Scientist: The target is the ribonuclease P protein component from Rikenellaceae: MTKVERLHTEGKKYYSYPYRLYVLDNTDGDADETVISVPKKIFKRAVKRNLVRRRTREALRHIKKECPDFAGKDILMVYTANEILEYGKIAECLSNALAKVAQGA

The starting binder is a nanobody: QVQLQESGGGLVQAGGSLRLSCAASGGSIFNYMMAWFRQAPGKAREFAAGITRIGYETDYEDSVKGRFTISRDNAKNTMYLQMNSLKPEDTAVYYCAATTGTGIAELRSPGTYFYWGKGTQVTVSS

In silico complex, binder last:
């Protein structure tokens, strides 16, 4: 079973616009894994999907630097908006979603 | 769970400046949107300024806009209010507050804030 399949099947679900998150504790002793999914049905062009992925990954890196409480977790992040949000907005929205994870644990 | 403590209040002449700090303990301010409220003698507690979790969005009451700047340093677990061009009508007790809300529309509503500091007095003399 792939990590993505395990996250989708067994992960705890959180929603905060524009992200749907699936979260598992990383108990395998390997490095934490983050998978960012941008649905092709919403963005047909790869350049747009890659832009959203890049902004999301950079925002996550910033958030983890400020709040290390997310260490030890594997996360699937699914972007659900039909527009490409600016970086600052992505960072703010992702922080809202991850605050739910920190409090929901 | 999070405890908030304001500092930096005092007496200042009109036109002067003060910087308020709100230090947090018992939890990370990353988990909260935060705001400053103020209460003048004989008046209701009123929103002054608010800031989202990473500071991408801020909001200000019209009477302080352009004069007050809210900021936060999540690494130092502290929020700030820089107050410039102070007027006698800015005289109030200033409270910092924290909420688990997620939308900028929730910044102004005192009912969404569960964690409050004890307040710091700001007095602006003529």
């Amino acid at each position: 079973m792939t990590k993505v399949e395990r996250l989708h099947t067994e992960g705890k679900k959180y929603y905060s616009y524009p992200y749907r998150l699936y979260v598992l504790d990383n108990t395998d002793g390997d490095a934490d894994e983050t998978v960012i999914s941008v649905p092709k049905k919403i963005f047909k062009r790869a350049v747009k999907r890659n832009l959203v992925r890049r902004r999301t990954r950079e925002a996550l890196r910033h958030i983890k630097k400020e709040c290390p409480d997310f260490a030890g977790k594997d996360i699937l992040m699914v972007y659900t908006a039909n527009e490409i949000l600016e970086y600052g907005k992505i960072a703010e929205c992702l922080s809202n979603a991850l605050a739910k994870v920190a409090q929901g644990a | 769970q999070v405890q908030l403590q304001e500092s930096g209040g005092g007496l200042v002449q009109a036109g002067g400046s003060l910087r308020l700090s709100c230090a947090a303990s018992g939890g990370s301010i990353f988990n909260y949107m935060m705001a400053w409220f103020r209460q003048a003698p004989g008046k209701a507690r009123e929103f002054a300024a608010g800031i989202t979790r990473i500071g991408y969005e801020t909001d200000y009451e019209d009477s302080v806009k352009g004069r007050f700047t809210i900021s936060r340093d999540n690494a130092k677990n502290t929020m700030y209010l820089q107050m410039n061009s102070l007027k006698p009508e800015d005289t109030a007790v200033y409270y910092c507050a924290a909420t688990t809300g997620t939308g900028i529309a929730e910044l102004r509503s005192p009912g969404t804030y569960f964690y409050w500091g004890k307040g710091t007095q700001v007095t602006v003399s003529s």

Numbering each chain sequentially, how does it sit?

Colleague: Every structure and binding effect here is computed, not measured. The nanobody lies against target helices, mainly through CDR2. Its Thr52, Arg53, Ile54 and Tyr56 hydrogen-bond to target Glu92, and its Glu57 forms a salt bridge with target Lys89. In CDR1, Phe30 rests on a patch including target Ile63 and Cys67, while CDR3's Thr102 reaches target Asn96.

Scientist: What do binder edits p.Asn31Leu + p.Arg53Leu mean for target engagement?

Colleague: Probably much weaker engagement. Binder Asn31 only grazes the target, but Arg53 lies along target Ser95 and Ala99 and hydrogen-bonds to Asn96, which leucine's side chain cannot do. The candidate has no reliable pose to test that explanation.

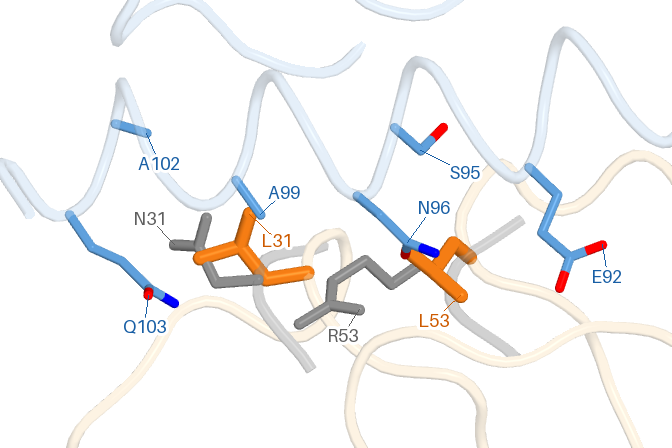
Edits p.Asn31Leu + p.Arg53Leu near target Asn96 and Ala99, with old side chains gray, new ones orange and target residues blue. Throughout, dashed lines are the polar contacts of just the one model drawn; the discussion ignores those that don't recur across predictions.

Scientist: Should I expect p.Asn31Leu + p.Thr102Asp to change binding?

Colleague: Yes, for the better in the prediction, so this becomes the reference, the design we build on and compare against. Binder Leu31 still only grazes the target, and Asp102 stays against target Asn96 without the backbone hydrogen bond. These contacts don't explain the gain, but tolerance of Leu31 suggests that losing Arg53 is the previous candidate's problem.

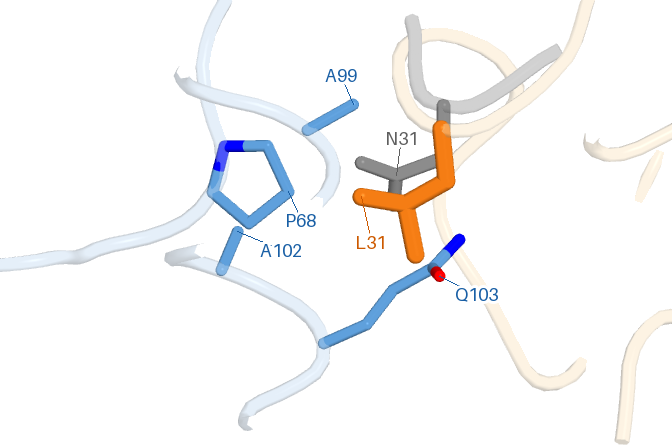
Edit p.Asn31Leu near target Ala99, Ala102 and Gln103.

Scientist: Does p.Tyr56Leu + p.Asp102Trp make the binder less effective?

Colleague: Yes, far less, as modelled. Binder Leu56 keeps target Glu92 but loses tyrosine's contacts with Glu86, Gly88 and Lys89. Binder Trp102 adds contact with target Ala99 and Lys100. Losing the ring may outweigh that, or the tryptophan may itself be harmful.

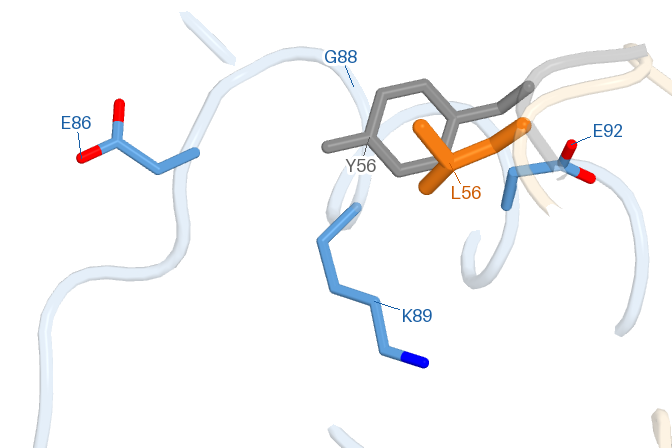
Edit p.Tyr56Leu near target Glu86, Gly88, Lys89 and Glu92.

Scientist: Any binding benefit from p.Leu31Trp + p.Gly103Gln?

Colleague: No predicted benefit or harm, so the reference stays. Binder Trp31 spreads over target Cys67, Leu98, Ala99 and Ala102, while binder Gln103 finds no lasting partner. Covering more surface is not automatically an improvement.

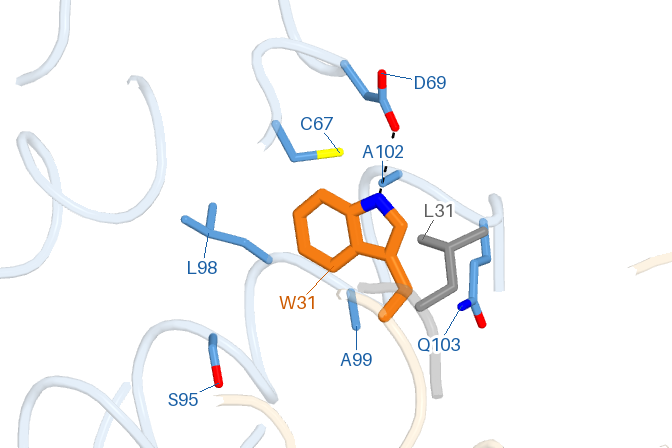
Edit p.Leu31Trp near target Cys67, Leu98 and Ala99.

Scientist: Predict the consequence of p.Ile54Leu + p.Tyr113Lys.

Colleague: Probably stronger engagement, and both edits join the reference. Binder Leu54 keeps target Ala91 and Glu92 and adds Ile63 and Ser95, while binder Tyr56 gains a hydrogen bond to target His62. Leucine branches farther from the backbone than isoleucine, which may fit better between the helices. CDR3's Lys113 makes no stable contact, though it could still contribute.

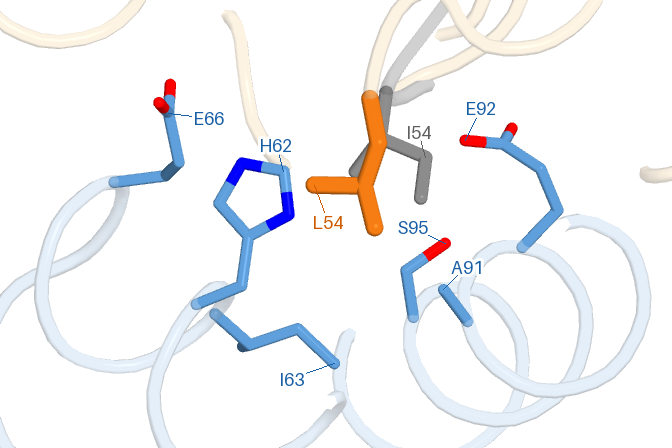
Edit p.Ile54Leu near target Ile63, Ala91 and Ser95.

Scientist: Will p.Thr52Arg + p.Tyr56Trp leave binding intact, or change it?

Colleague: The predicted change is much for the worse. Binder Arg52 loses threonine's hydrogen bond to target Glu92 and puts positive charge near target Lys89. Binder Trp56 still touches target His62 but no longer hydrogen-bonds to it. Repulsion and the lost bonds could both matter.

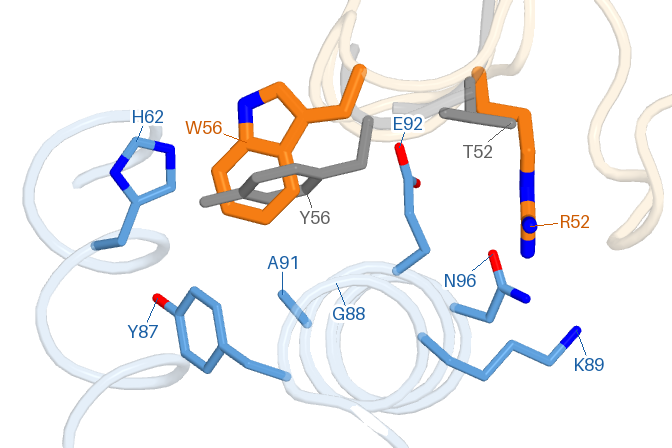
Edits p.Thr52Arg + p.Tyr56Trp near target His62, Lys89 and Glu92.

Scientist: Does p.Leu54Asp + p.Tyr56Arg render the binder less effective?

Colleague: Yes, far less by prediction, with no dependable pose. Aspartate would bring negative charge beside target Ile63 and Glu92, one oily and one acidic. Arginine replaces the ring lying on target His62, Gly88 and Ala91. Either could be responsible.

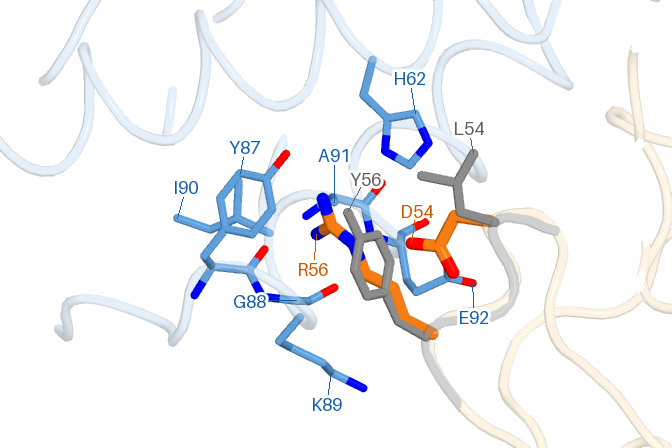
Edits p.Leu54Asp + p.Tyr56Arg laid onto the reference pose, near target His62, Ala91 and Glu92.

Scientist: Any benefit from p.Gly103Tyr + p.Glu106Tyr?

Colleague: None is expected, and no harm. Neither CDR3 position holds a contact with the target before or after, so the rings presumably have nothing to grip. Neither is kept.

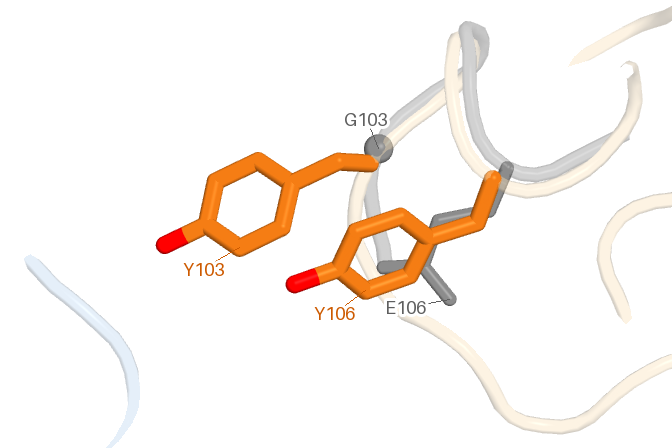
Edits p.Gly103Tyr + p.Glu106Tyr on the binder.

Scientist: What does p.Leu31Lys + p.Asp102Asn do to engagement?

Colleague: It probably weakens it. Binder position 31 trades target Ala99 for Ala102, keeping Gln103, while binder Asn102 stays against target Asn96. Both edits make the binder more positive near target Lys100, which might be unfavorable, but the contacts don't settle it.

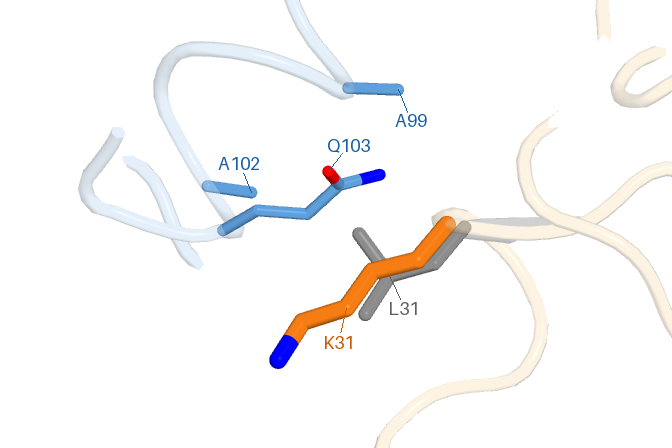
Edit p.Leu31Lys near target Ala99, Ala102 and Gln103.

Scientist: Should I expect p.Leu31Ile + p.Gly55Val to alter binding?

Colleague: Yes, modelled binding is far worse. Binder Ile31 still reaches target Ala99, but Val55 makes no lasting contact and neighboring Tyr56 loses target Gly88. Glycine permits backbone shapes that valine resists, so the CDR2 turn may be strained.

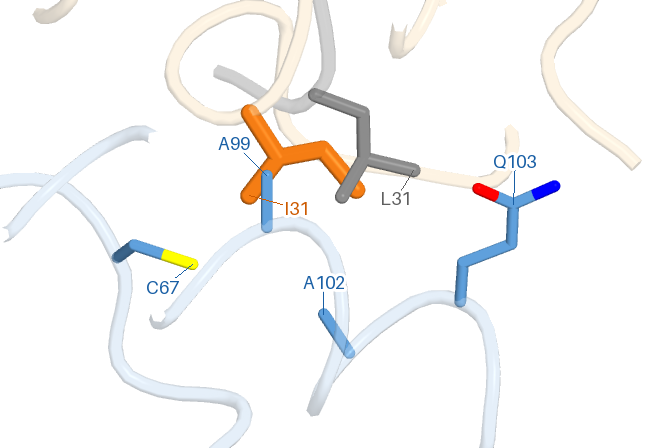
Edit p.Leu31Ile near target Ala99 and Ala102.

Scientist: Is the binder less effective with p.Leu31Tyr + p.Tyr56Phe?

Colleague: No, it is predicted to be about equally effective, and the reference stands. Binder Tyr31 lies on target Ala99, Ala102 and Gln103. Binder Phe56 loses the bond to target His62 but still covers Gly88, Ala91 and Glu92. The ring may matter more than its hydroxyl, although a regained salt bridge from binder Glu57 to target Lys89 could be compensating.

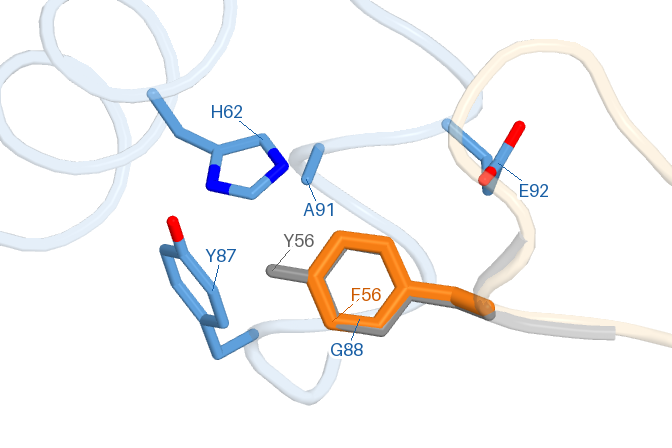
Edit p.Tyr56Phe near target His62, Gly88 and Ala91.

Scientist: Any gain in binding from p.Ser109Asp + p.Pro110Glu?

Colleague: No computed gain or loss, so neither is carried forward. These CDR3 positions have no steady target partner in either design, and the new charges probably sit too far away to matter.

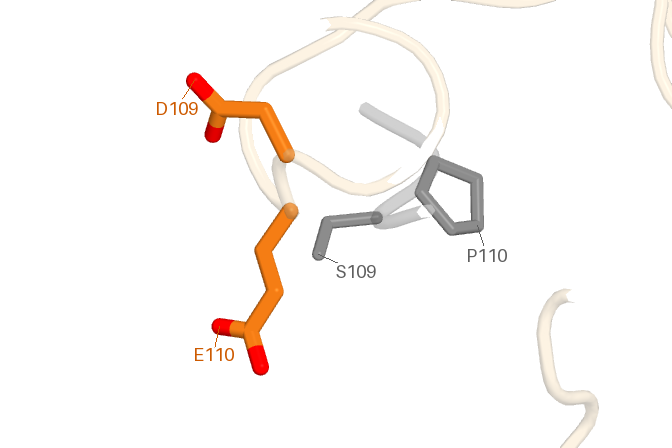
Edits p.Ser109Asp + p.Pro110Glu on the binder.

Scientist: Predict the effect of p.Arg53Gln + p.Leu54Tyr.

Colleague: Probably much weaker engagement. Binder Gln53 still hydrogen-bonds to target Asn96 but loses Ala99 and the backbone bond to Glu92. Binder Tyr54 loses target Ile63 and Ser95, and binder Phe30 slips off target Cys67, Ser95 and Ala99. A shorter side chain beside a bulkier one seems to unseat both loops.

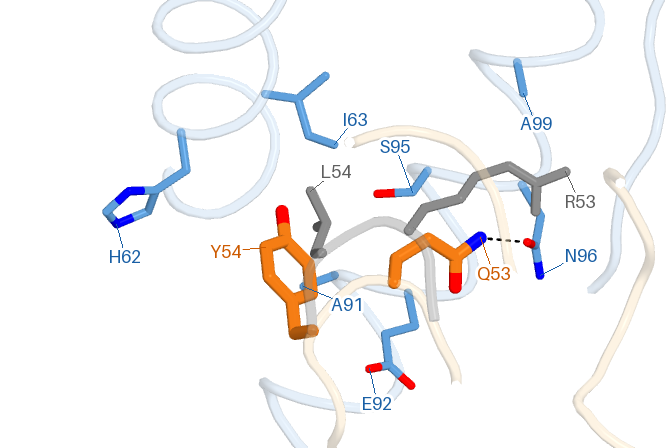
Edits p.Arg53Gln + p.Leu54Tyr near target Ile63, Glu92 and Asn96.

Scientist: Does p.Gly55Asn + p.Tyr56Gln preserve binding or change it?

Colleague: Expect a large change for the worse. Binder Asn55 only brushes target Glu92, as glycine does. Binder Gln56 keeps target Glu92 but gives up His62, Gly88 and Ala91. A flexible amide probably replaces a flat ring poorly, though losing glycine may also count.

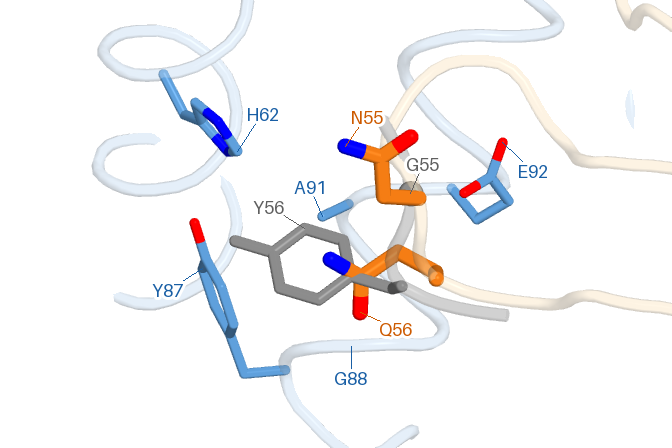
Edits p.Gly55Asn + p.Tyr56Gln near target His62, Ala91 and Glu92.

Scientist: Does p.Leu31Gly + p.Leu54Phe make binding less effective?

Colleague: Yes, much less in the model. Binder Gly31 has no side chain to rest on target Ala99 and Gln103. Binder Phe54 leaves target Ser95 and reaches His62 and Glu66, while binder Tyr56 loses its hold on that histidine. The larger residue may crowd the site.

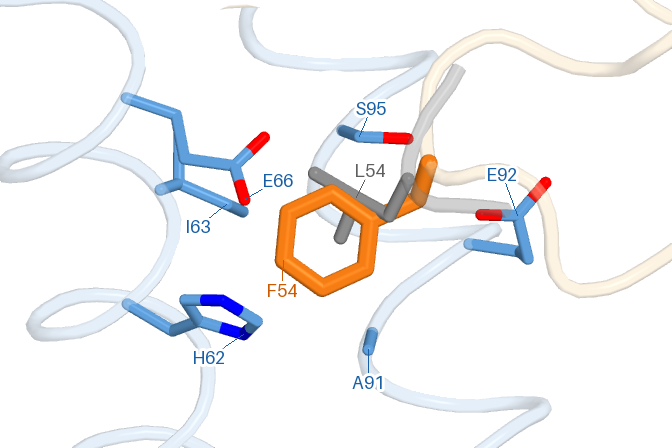
Edit p.Leu54Phe near target His62, Ile63 and Glu66.

Scientist: Any binding benefit from p.Gly55Leu + p.Asp102Thr?

Colleague: None. It's a large predicted liability, with no trustworthy pose. In the reference, binder Gly55 skims target Glu92 and binder Asp102 meets target Asn96. Threonine merely restores the starting residue, so I suspect the loss of glycine, though the pair doesn't isolate it.

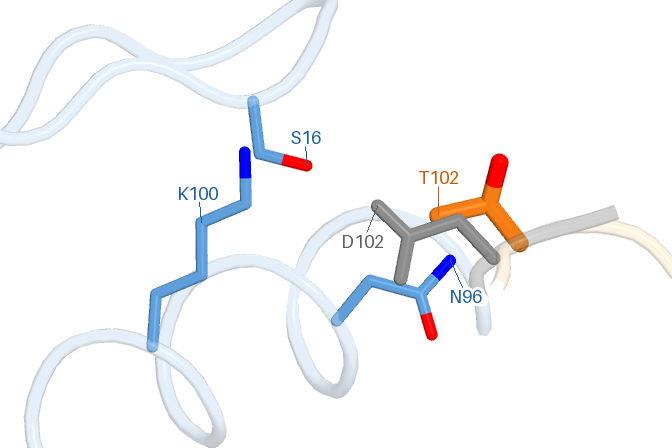
Edit p.Asp102Thr near target Ser16, Asn96 and Lys100.

Scientist: And the consequence of p.Gly55Tyr + p.Asp102Thr?

Colleague: Probably far weaker engagement, again without a credible pose to read contacts from. Four different replacements for binder Gly55 now accompany large setbacks. Each has a partner edit, but together they suggest that the turn beside target Glu92 needs glycine.

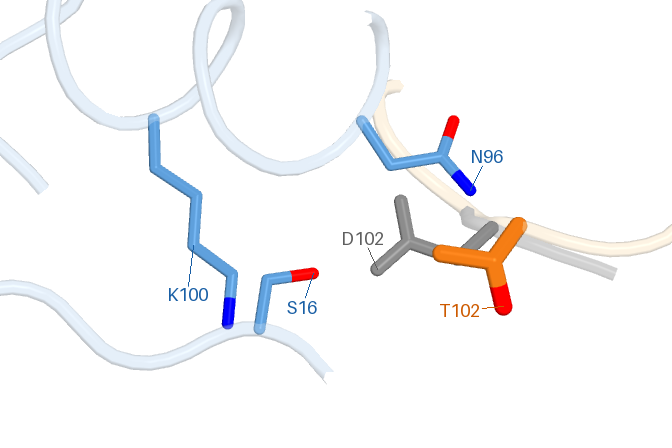
Edit p.Asp102Thr beside target Ser16, Asn96 and Lys100.

Scientist: Should p.Thr52Met + p.Gly111Asp leave binding intact, or change it?

Colleague: Change it for the better, by prediction, and both edits enter the reference. Binder Met52 lies against target Glu92 in place of threonine's hydrogen bond, without the charge that arginine brings. Binder Glu57 regains its salt bridge with target Lys89, which may outweigh some lost packing at binder Leu54 and Asp102. CDR3's Asp111 makes no stable contact, but the credit can't be divided.

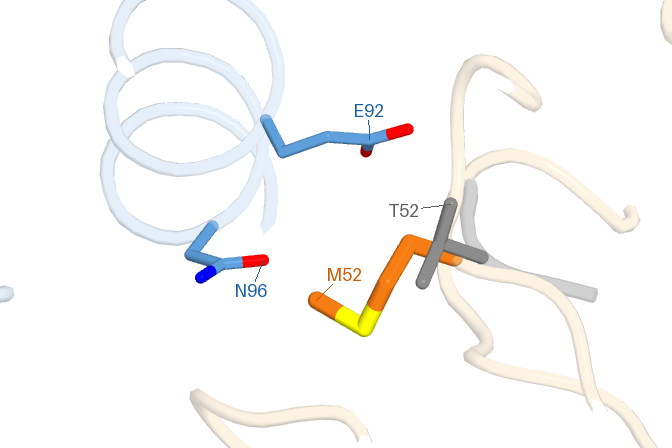
Edit p.Thr52Met near target Glu92 and Asn96.

Scientist: Which design comes out best overall?

Colleague: That one, carrying p.Asn31Leu + p.Thr52Met + p.Ile54Leu + p.Thr102Asp + p.Gly111Asp + p.Tyr113Lys. Its predicted binding is far better than the start's, and its interface is confidently modelled. The sequence is: QVQLQESGGGLVQAGGSLRLSCAASGGSIFLYMMAWFRQAPGKAREFAAGIMRLGYETDYEDSVKGRFTISRDNAKNTMYLQMNSLKPEDTAVYYCAATTGDGIAELRSPDTKFYWGKGTQVTVSS

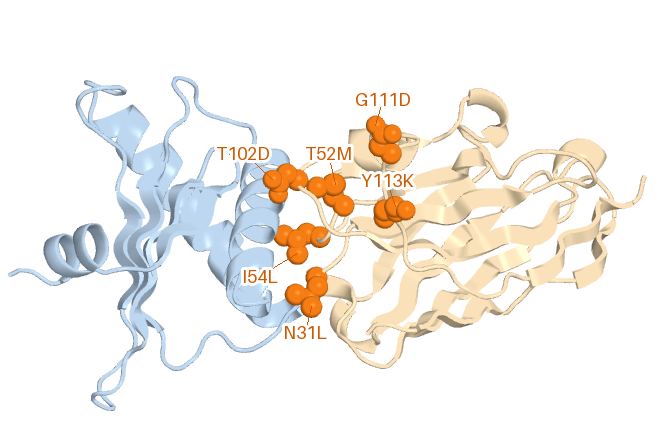
The whole final complex, with the target pale blue, the binder pale orange and side chains that differ from the start as orange spheres.

Scientist: So what does this target want from a binder?

Colleague: The predictions favor a CDR2 turn that holds target Glu92 through backbone hydrogen bonds from binder positions 53 to 56. They prefer a long arginine at 53 to reach target Asn96 and Ala99, leucine at 54 between target Ile63 and Ala91, and glycine at 55. Binder position 56 suits tyrosine, or perhaps phenylalanine, over target Gly88 and Ala91. On either side, the binder does well with uncharged Met52 and with acidic Glu57 facing target Lys89.

Around that core, binder Phe30 covers target Ile63, Cys67 and Pro68, and binder position 31 accepts leucine or an aromatic residue. In the final model, binder Asp102 hydrogen-bonds to target Ser16 and Asn96 and pairs with Lys100.

Since the edits come in pairs, single-position lessons remain inferences. Still, the predictions argue against replacing binder Gly55, shortening Arg53, adding positive charge at 52, putting charge or a ring at 54, or using a nonaromatic or oversized residue at 56.